# Nanobody edits against a Pseudoxanthomonas response regulator

Target, a response regulator from Pseudoxanthomonas: MSTATMPMILVVEDDQGAREIAAMILEAEGYRVLAANGGMQALDLLSGSEQVDLIFSDINMPGGMDGIQLARRIADLAGQLPVVLTSGHSLNSFRDFPTNAAFLAKPYNRQALLGAMRQHLSA

Starting nanobody, numbered sequentially along its chain: QLQLVESGGGLVQAGGSMRLSCAASGSVPDGAMGWHRQAPGKQRELVAAIHGGYELYDDSVKGRFTISRDNTKNTVYLQMNSLKVEDTAVYYCARVARRAGRTFTYWGQGTQVTVSS

None of these binders has been made or assayed; all structures and binding effects are predictions.

## Ala100Met + Arg102Phe

Ala100Met + Arg102Phe is evaluated first. Predicted verdict: a large loss. In CDR3, Ala100 has no stable contact, while Arg102 lies against target Met8 and Leu34 and pairs with Glu50, despite nearby target Arg32. Phenylalanine cannot form that salt bridge, which may matter, but the mutant cannot be placed reliably. The starting design remains the parent.

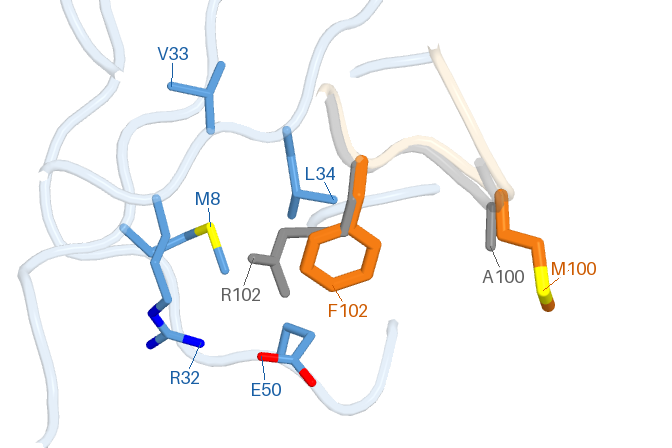
Arg102Phe + Ala100Met near target Met8, Leu34 and Glu50, with old side chains gray, new ones orange and target residues blue. Here and below, any dashes link polar atoms that lie close in one sampled model; a bond that most other predictions lack is treated as absent in the text.

## Gly31Arg + Arg99Ser + Thr103Ser + Phe104Arg

Gly31Arg + Arg99Ser + Thr103Ser + Phe104Arg is predicted to render the nanobody a stronger binder than the parent. In CDR1, Arg31 forms a salt bridge with target Glu20, which glycine only grazes, and binder Asp30 gains a backbone hydrogen bond to target Gln16. In CDR3, Ser103 keeps the hydrogen bonds to target Glu27 and Val33 but loses packing against Ala23. Position 104 retains its backbone bond to Glu27, and 99 stays unengaged. The new charge pair is a plausible cause, though not isolated. All four edits carry forward.

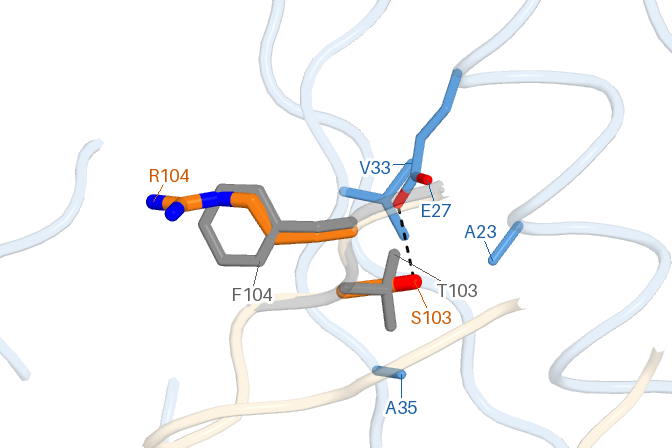
Thr103Ser + Phe104Arg beside target Ala23, Glu27 and Val33.

## Tyr54Phe + Ser103Asp

The sequence containing Tyr54Phe + Ser103Asp is predicted to bind far more loosely and is dropped. In the parent, CDR2 Tyr54 covers target Gly17, Ala18 and Ile21, and Ser103 hydrogen-bonds to target Glu27. Aspartate would put a negative charge beside that carboxylate, suggesting repulsion, although the mutant yields no dependable complex.

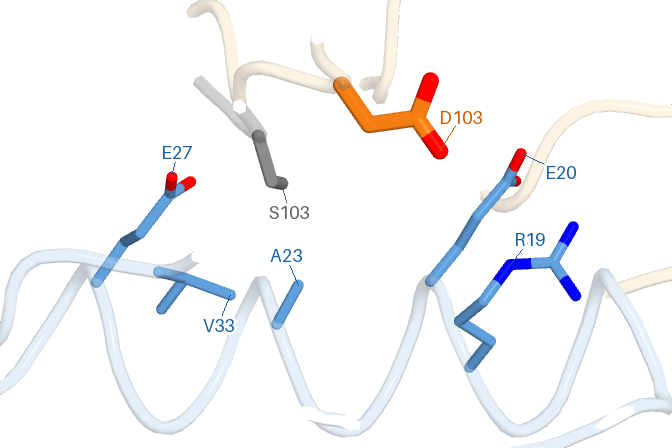
Ser103Asp near target Ala23, Glu27 and Val33.

## His51Phe + Tyr54Met + Val96Ala + Thr105Asn

With His51Phe + Tyr54Met + Val96Ala + Thr105Asn, predicted binding goes down, and the parent stays. In CDR2, Phe51 still meets target Gln16 and Gly17 but lacks histidine's hydrogen bonds to them, while Met54 keeps tyrosine's contacts. In CDR3, Ala96 recedes from target Glu20 and Met24, whereas Asn105 retains the Glu27 bonds and adds contact with Met24. The lost polar bonds or thinner packing may outweigh that addition.

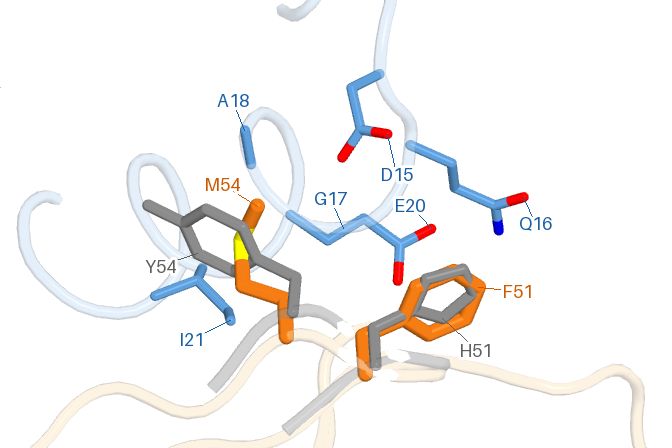
Tyr54Met + His51Phe against target Gln16, Gly17, Ala18 and Ile21.

## Arg95Lys + Thr105His

For Arg95Lys + Thr105His, the computed verdict is a large loss, and neither edit is kept. CDR3 Arg95 only brushes target Met24, but Thr105 holds target Glu27 through both backbone and hydroxyl. A bulky imidazole may fit that arrangement poorly, though the mutant's placement is too uncertain to tell.

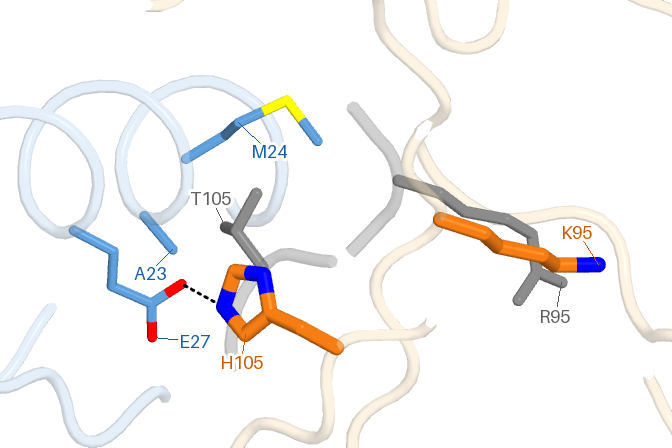
Thr105His + Arg95Lys near target Ala23, Met24 and Glu27.

## Ala32Phe + Arg102Tyr

Ala32Phe + Arg102Tyr is expected to leave the binder much weaker than the parent, which stands. CDR1 Ala32 sits against target Glu20 and bonds to it through the backbone, perhaps leaving no room for a ring. Tyr102 replaces the flexible arginine resting on target Met8 and Leu34. No reliable complex emerges, and either edit could be responsible.

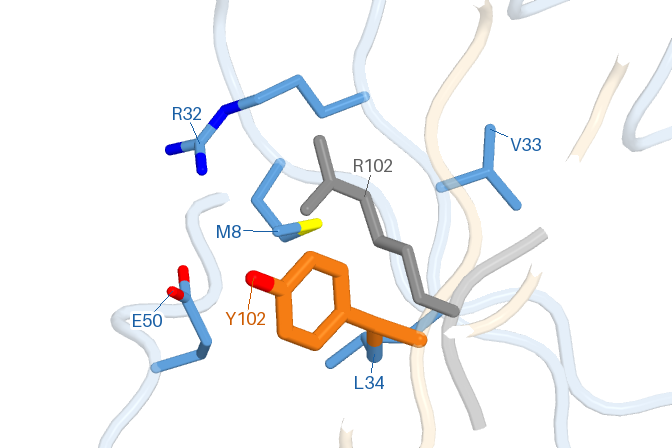
Arg102Tyr among target Met8, Arg32, Leu34 and Glu50.

## Arg31Ser + His51Phe + Arg98Thr + Ser103Thr

The mutant carrying Arg31Ser + His51Phe + Arg98Thr + Ser103Thr binds much more loosely in the prediction and is discarded. Each position gives up polar contact with the target: 31 its salt bridge to Glu20, 51 its bonds to Gln16 and Gly17, 98 in CDR3 its bond to the Ala35 backbone, and 103 its bonds to Glu27 and Val33. Thr103 makes those last bonds in the starting design, so their loss probably depends on the accompanying edits.

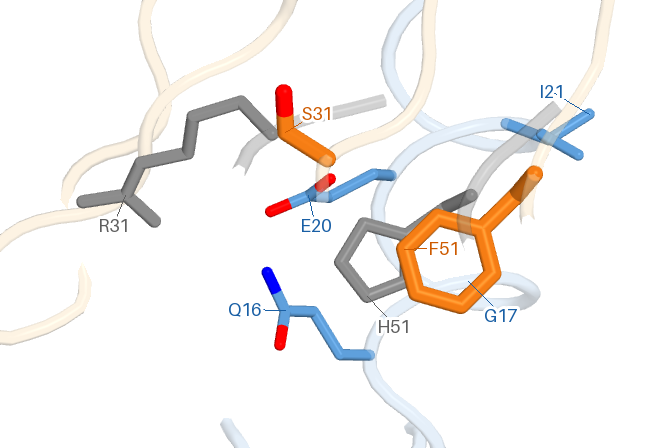
His51Phe + Arg31Ser near target Gln16, Gly17 and Glu20.

## Asp58Lys + Gly101Tyr

If Asp58Lys + Gly101Tyr is made, predicted binding falls sharply, so the parent is retained. CDR2 position 58 has no persistent contact with either side chain. In CDR3, Tyr101 preserves glycine's backbone pairing with target Ala35 and adds packing against Gln41 and Leu45. These contacts do not explain the loss.

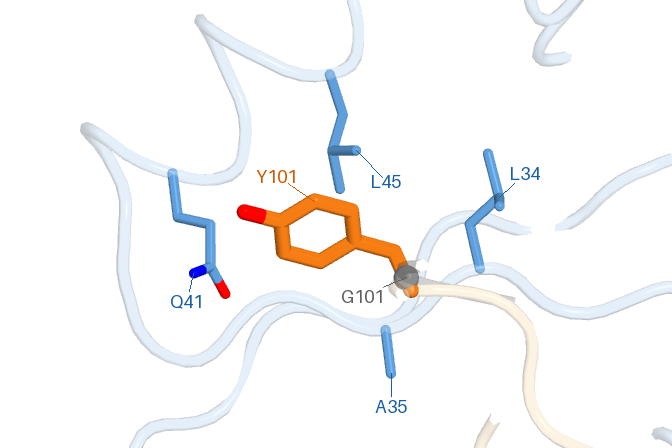
Gly101Tyr beside target Ala35, Gln41 and Leu45.

## Arg95Tyr + Ser103Gly

Arg95Tyr + Ser103Gly is evaluated. Predicted verdict: a large loss. Position 95 still only skims target Met24, while Gly103 loses serine's bonds to target Glu27 and Val33. CDR1 also loses its bonds to target Gln16 and Glu20, though binder Asp58 gains a salt bridge to target Arg110. Glycine's flexibility and missing hydroxyl may let the binder shift. The parent is unchanged.

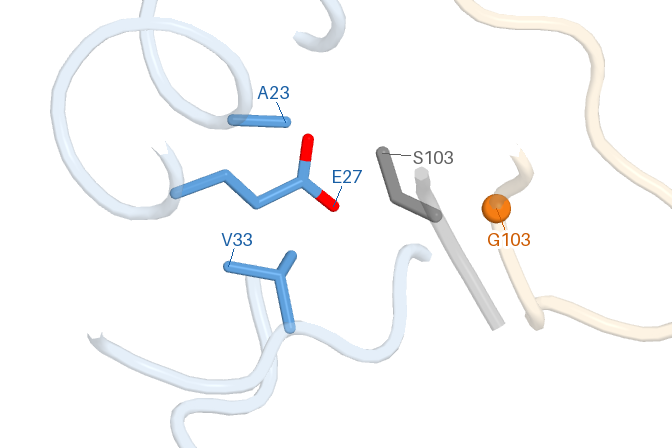
Ser103Gly near target Ala23, Glu27 and Val33.

## Met33Ile + Gly34Val + Gly101Phe + Arg102Ala

Met33Ile + Gly34Val + Gly101Phe + Arg102Ala is predicted to make the binder far less potent and is set aside. In the parent, CDR1 Met33 and Gly34 lightly touch target Met24, Gly101 pairs with target Ala35, and Arg102 covers target Met8 and Leu34. Added bulk at the glycines or truncation at 102 could be costly, but the mutant has no trustworthy binding geometry to inspect.

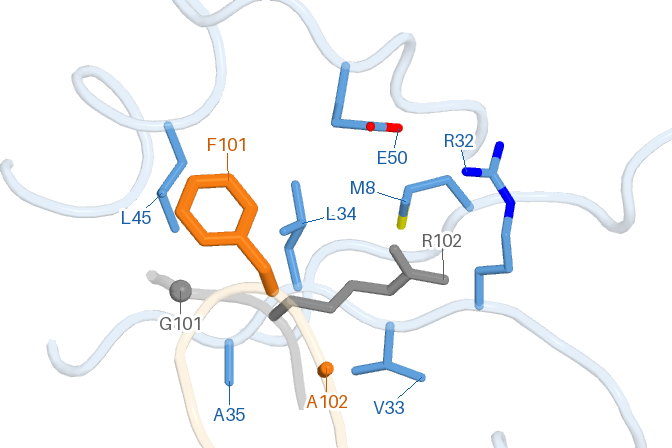
Arg102Ala + Gly101Phe near target Met8, Leu34 and Ala35.

## Tyr54Trp + Ser103Arg

The sequence with Tyr54Trp + Ser103Arg is computed to bind far less tightly and is not retained. Both edits enlarge interface residues: Tyr54 lies on the target helix at Gly17, Ala18 and Ile21, and Ser103 pairs with the target strand at Val33. Crowding might override any attraction between Arg103 and target Glu27, although the mutant's orientation is unresolved.

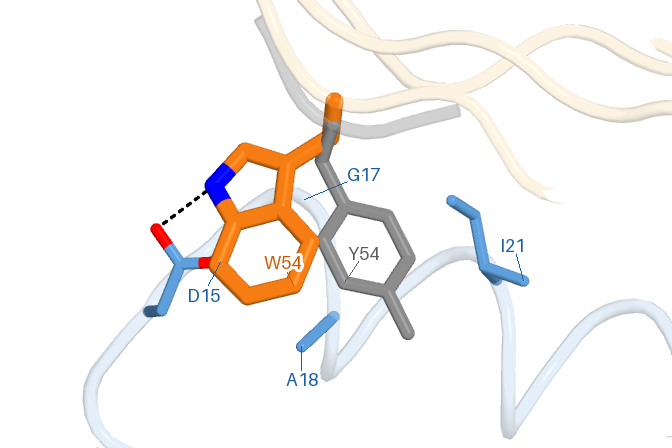
Tyr54Trp beside target Gly17, Ala18 and Ile21.

## Ala49Lys + Leu56Ile

With Ala49Lys + Leu56Ile in CDR2, modelled binding drops steeply, and the parent stays. Ala49 rests against target Ile21, while Leu56 only grazes target Ile21, Ile25 and Tyr108. A long, charged lysine probably suits this nonpolar patch poorly, but no credible complex is available to confirm it.

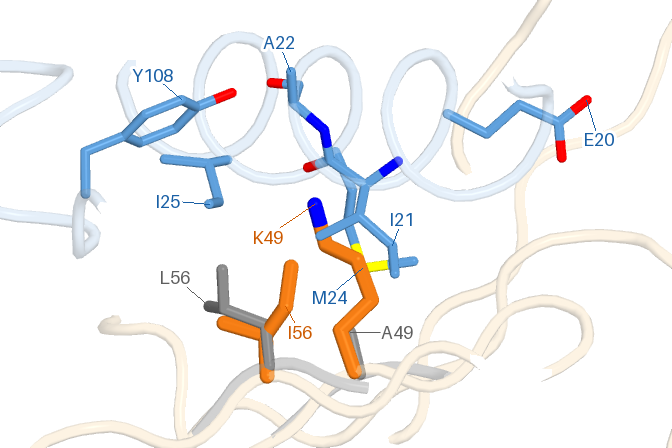
Ala49Lys + Leu56Ile, laid onto the parent's pose, near target Ile21, Ile25 and Tyr108.

## Leu56Tyr + Val96Ala

For Leu56Tyr + Val96Ala, the predicted verdict is a gain. Tyr56 turns leucine's marginal contacts into packing against target Ile21 and Ile25, plausibly because its broad ring covers them better. Ala96 keeps contact with target Glu20 but releases Met24. Binder Ala94 and Trp107 also lose packing, and Ser103 loses its bond to target Glu27, which therefore appears dispensable here. Both edits carry forward.

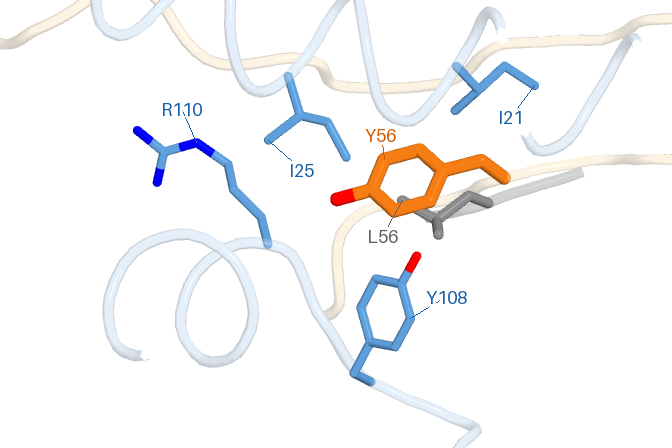
Leu56Tyr beside target Ile21, Ile25 and Tyr108.

## Tyr56Leu + Ala94Gly

Tyr56Leu + Ala94Gly is expected to render the binder weaker than the new parent and is dropped. Leu56 here reaches target Ile21 and Ile25 as tyrosine does, and CDR3 position 94 remains marginal at target Met24. Elsewhere, binder Arg98 loses its bond to target Ala35, while other bonds form. The contacts give no clear explanation, though the outcome fits a preference for Tyr56.

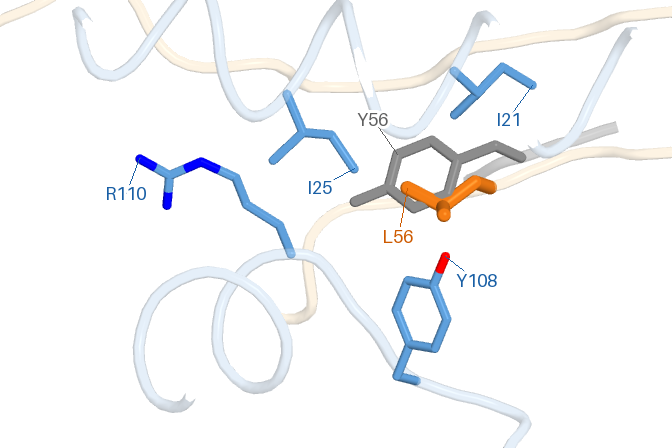
Tyr56Leu near target Ile21, Ile25 and Tyr108.

## Gly53Asp + Tyr54Leu

The sequence containing Gly53Asp + Tyr54Leu is predicted to bind more tightly and becomes the parent. CDR2 position 53 has no lasting contact before or after. Leu54 covers target Gly17, Ala18 and Ile21 just as tyrosine does, suggesting that this nonpolar surface needs no aromatic ring. Binder His51 loses its hydrogen bond to target Gln16, and the contacts leave the gain unexplained.

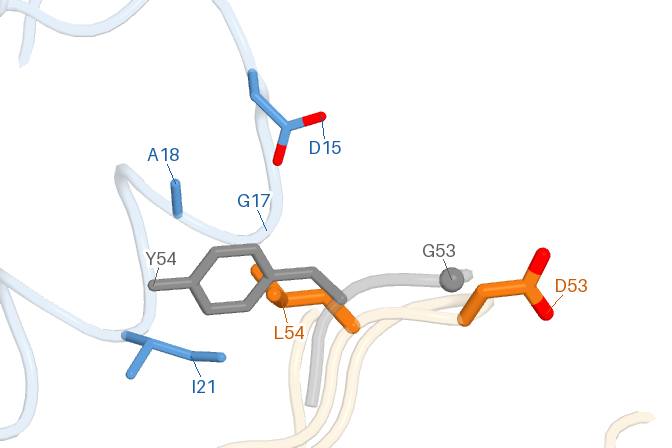
Tyr54Leu + Gly53Asp near target Gly17, Ala18 and Ile21.

## Arg31Gly + Arg98Thr + Arg104Tyr + Thr105Ser

If Arg31Gly + Arg98Thr + Arg104Tyr + Thr105Ser is made, predicted binding goes far down, and the parent stands. Gly31 forfeits the salt bridge to target Glu20, and Ser105 loses threonine's bonds to target Glu27 and its packing against Met24. Position 104 offers little contact either way. Thr98 trades a bond to target Ala35 for bonds to Glu20, apparently without compensating.

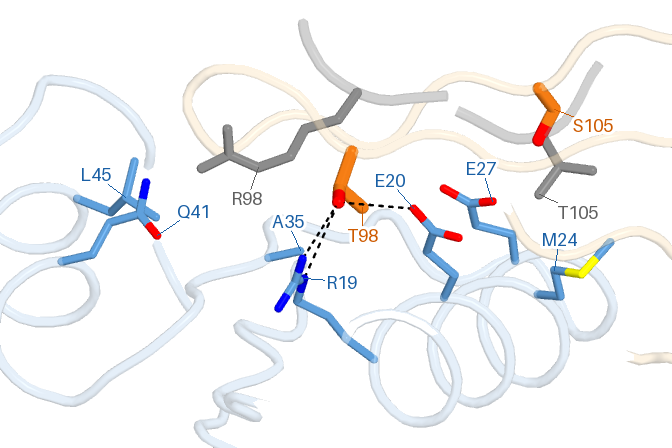
Arg98Thr + Thr105Ser near target Glu20, Met24, Glu27 and Ala35.

## Gly31Arg + Gly53Asp + Tyr54Leu + Leu56Tyr + Val96Ala + Arg99Ser + Thr103Ser + Phe104Arg

The best design combines these edits, has a confidently modelled interface and is predicted to bind far better than the start.

Its sequence is: QLQLVESGGGLVQAGGSMRLSCAASGSVPDRAMGWHRQAPGKQRELVAAIHGDLEYYDDSVKGRFTISRDNTKNTVYLQMNSLKVEDTAVYYCARAARSAGRSRTYWGQGTQVTVSS

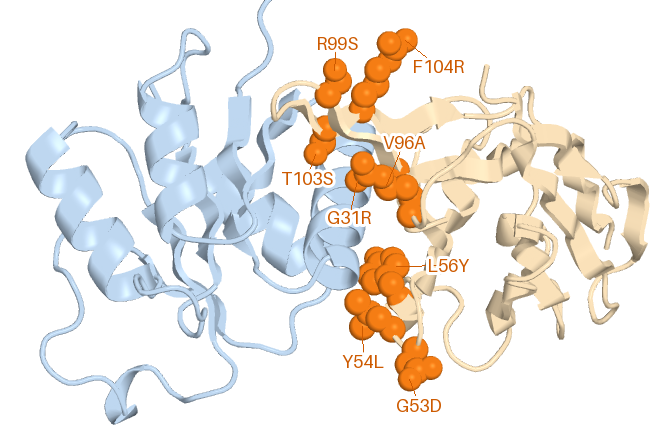
The final complex, with the target pale blue, the binder pale orange and side chains that differ from the start as orange spheres.

The predictions favor polar partners for the target's acidic helix residues: binder Arg31 and the Ala32 backbone at Glu20, and Thr105 at Glu27. Along the same helix, they favor nonpolar packing, with small Ala49 and aliphatic Leu54 at target Ile21, aromatic Tyr56 across Ile21 and Ile25, and framework His36 and Leu46 at Met24. Binder His51 covers target Gln16 and Gly17, and framework Glu45 pairs with target Arg110.

At the target strand, they favor Gly101 and a small hydroxyl-bearing residue at 103 for backbone pairing with Ala35 and Val33, supported by binder Arg98 and Arg102. Because every mutant combines edits, the cautions are tentative: avoid charge at binder positions 49 and 103, glycine at 103, rings at 32 and 101, and replacement of Arg31, His51, Arg98, Arg102 or Thr105.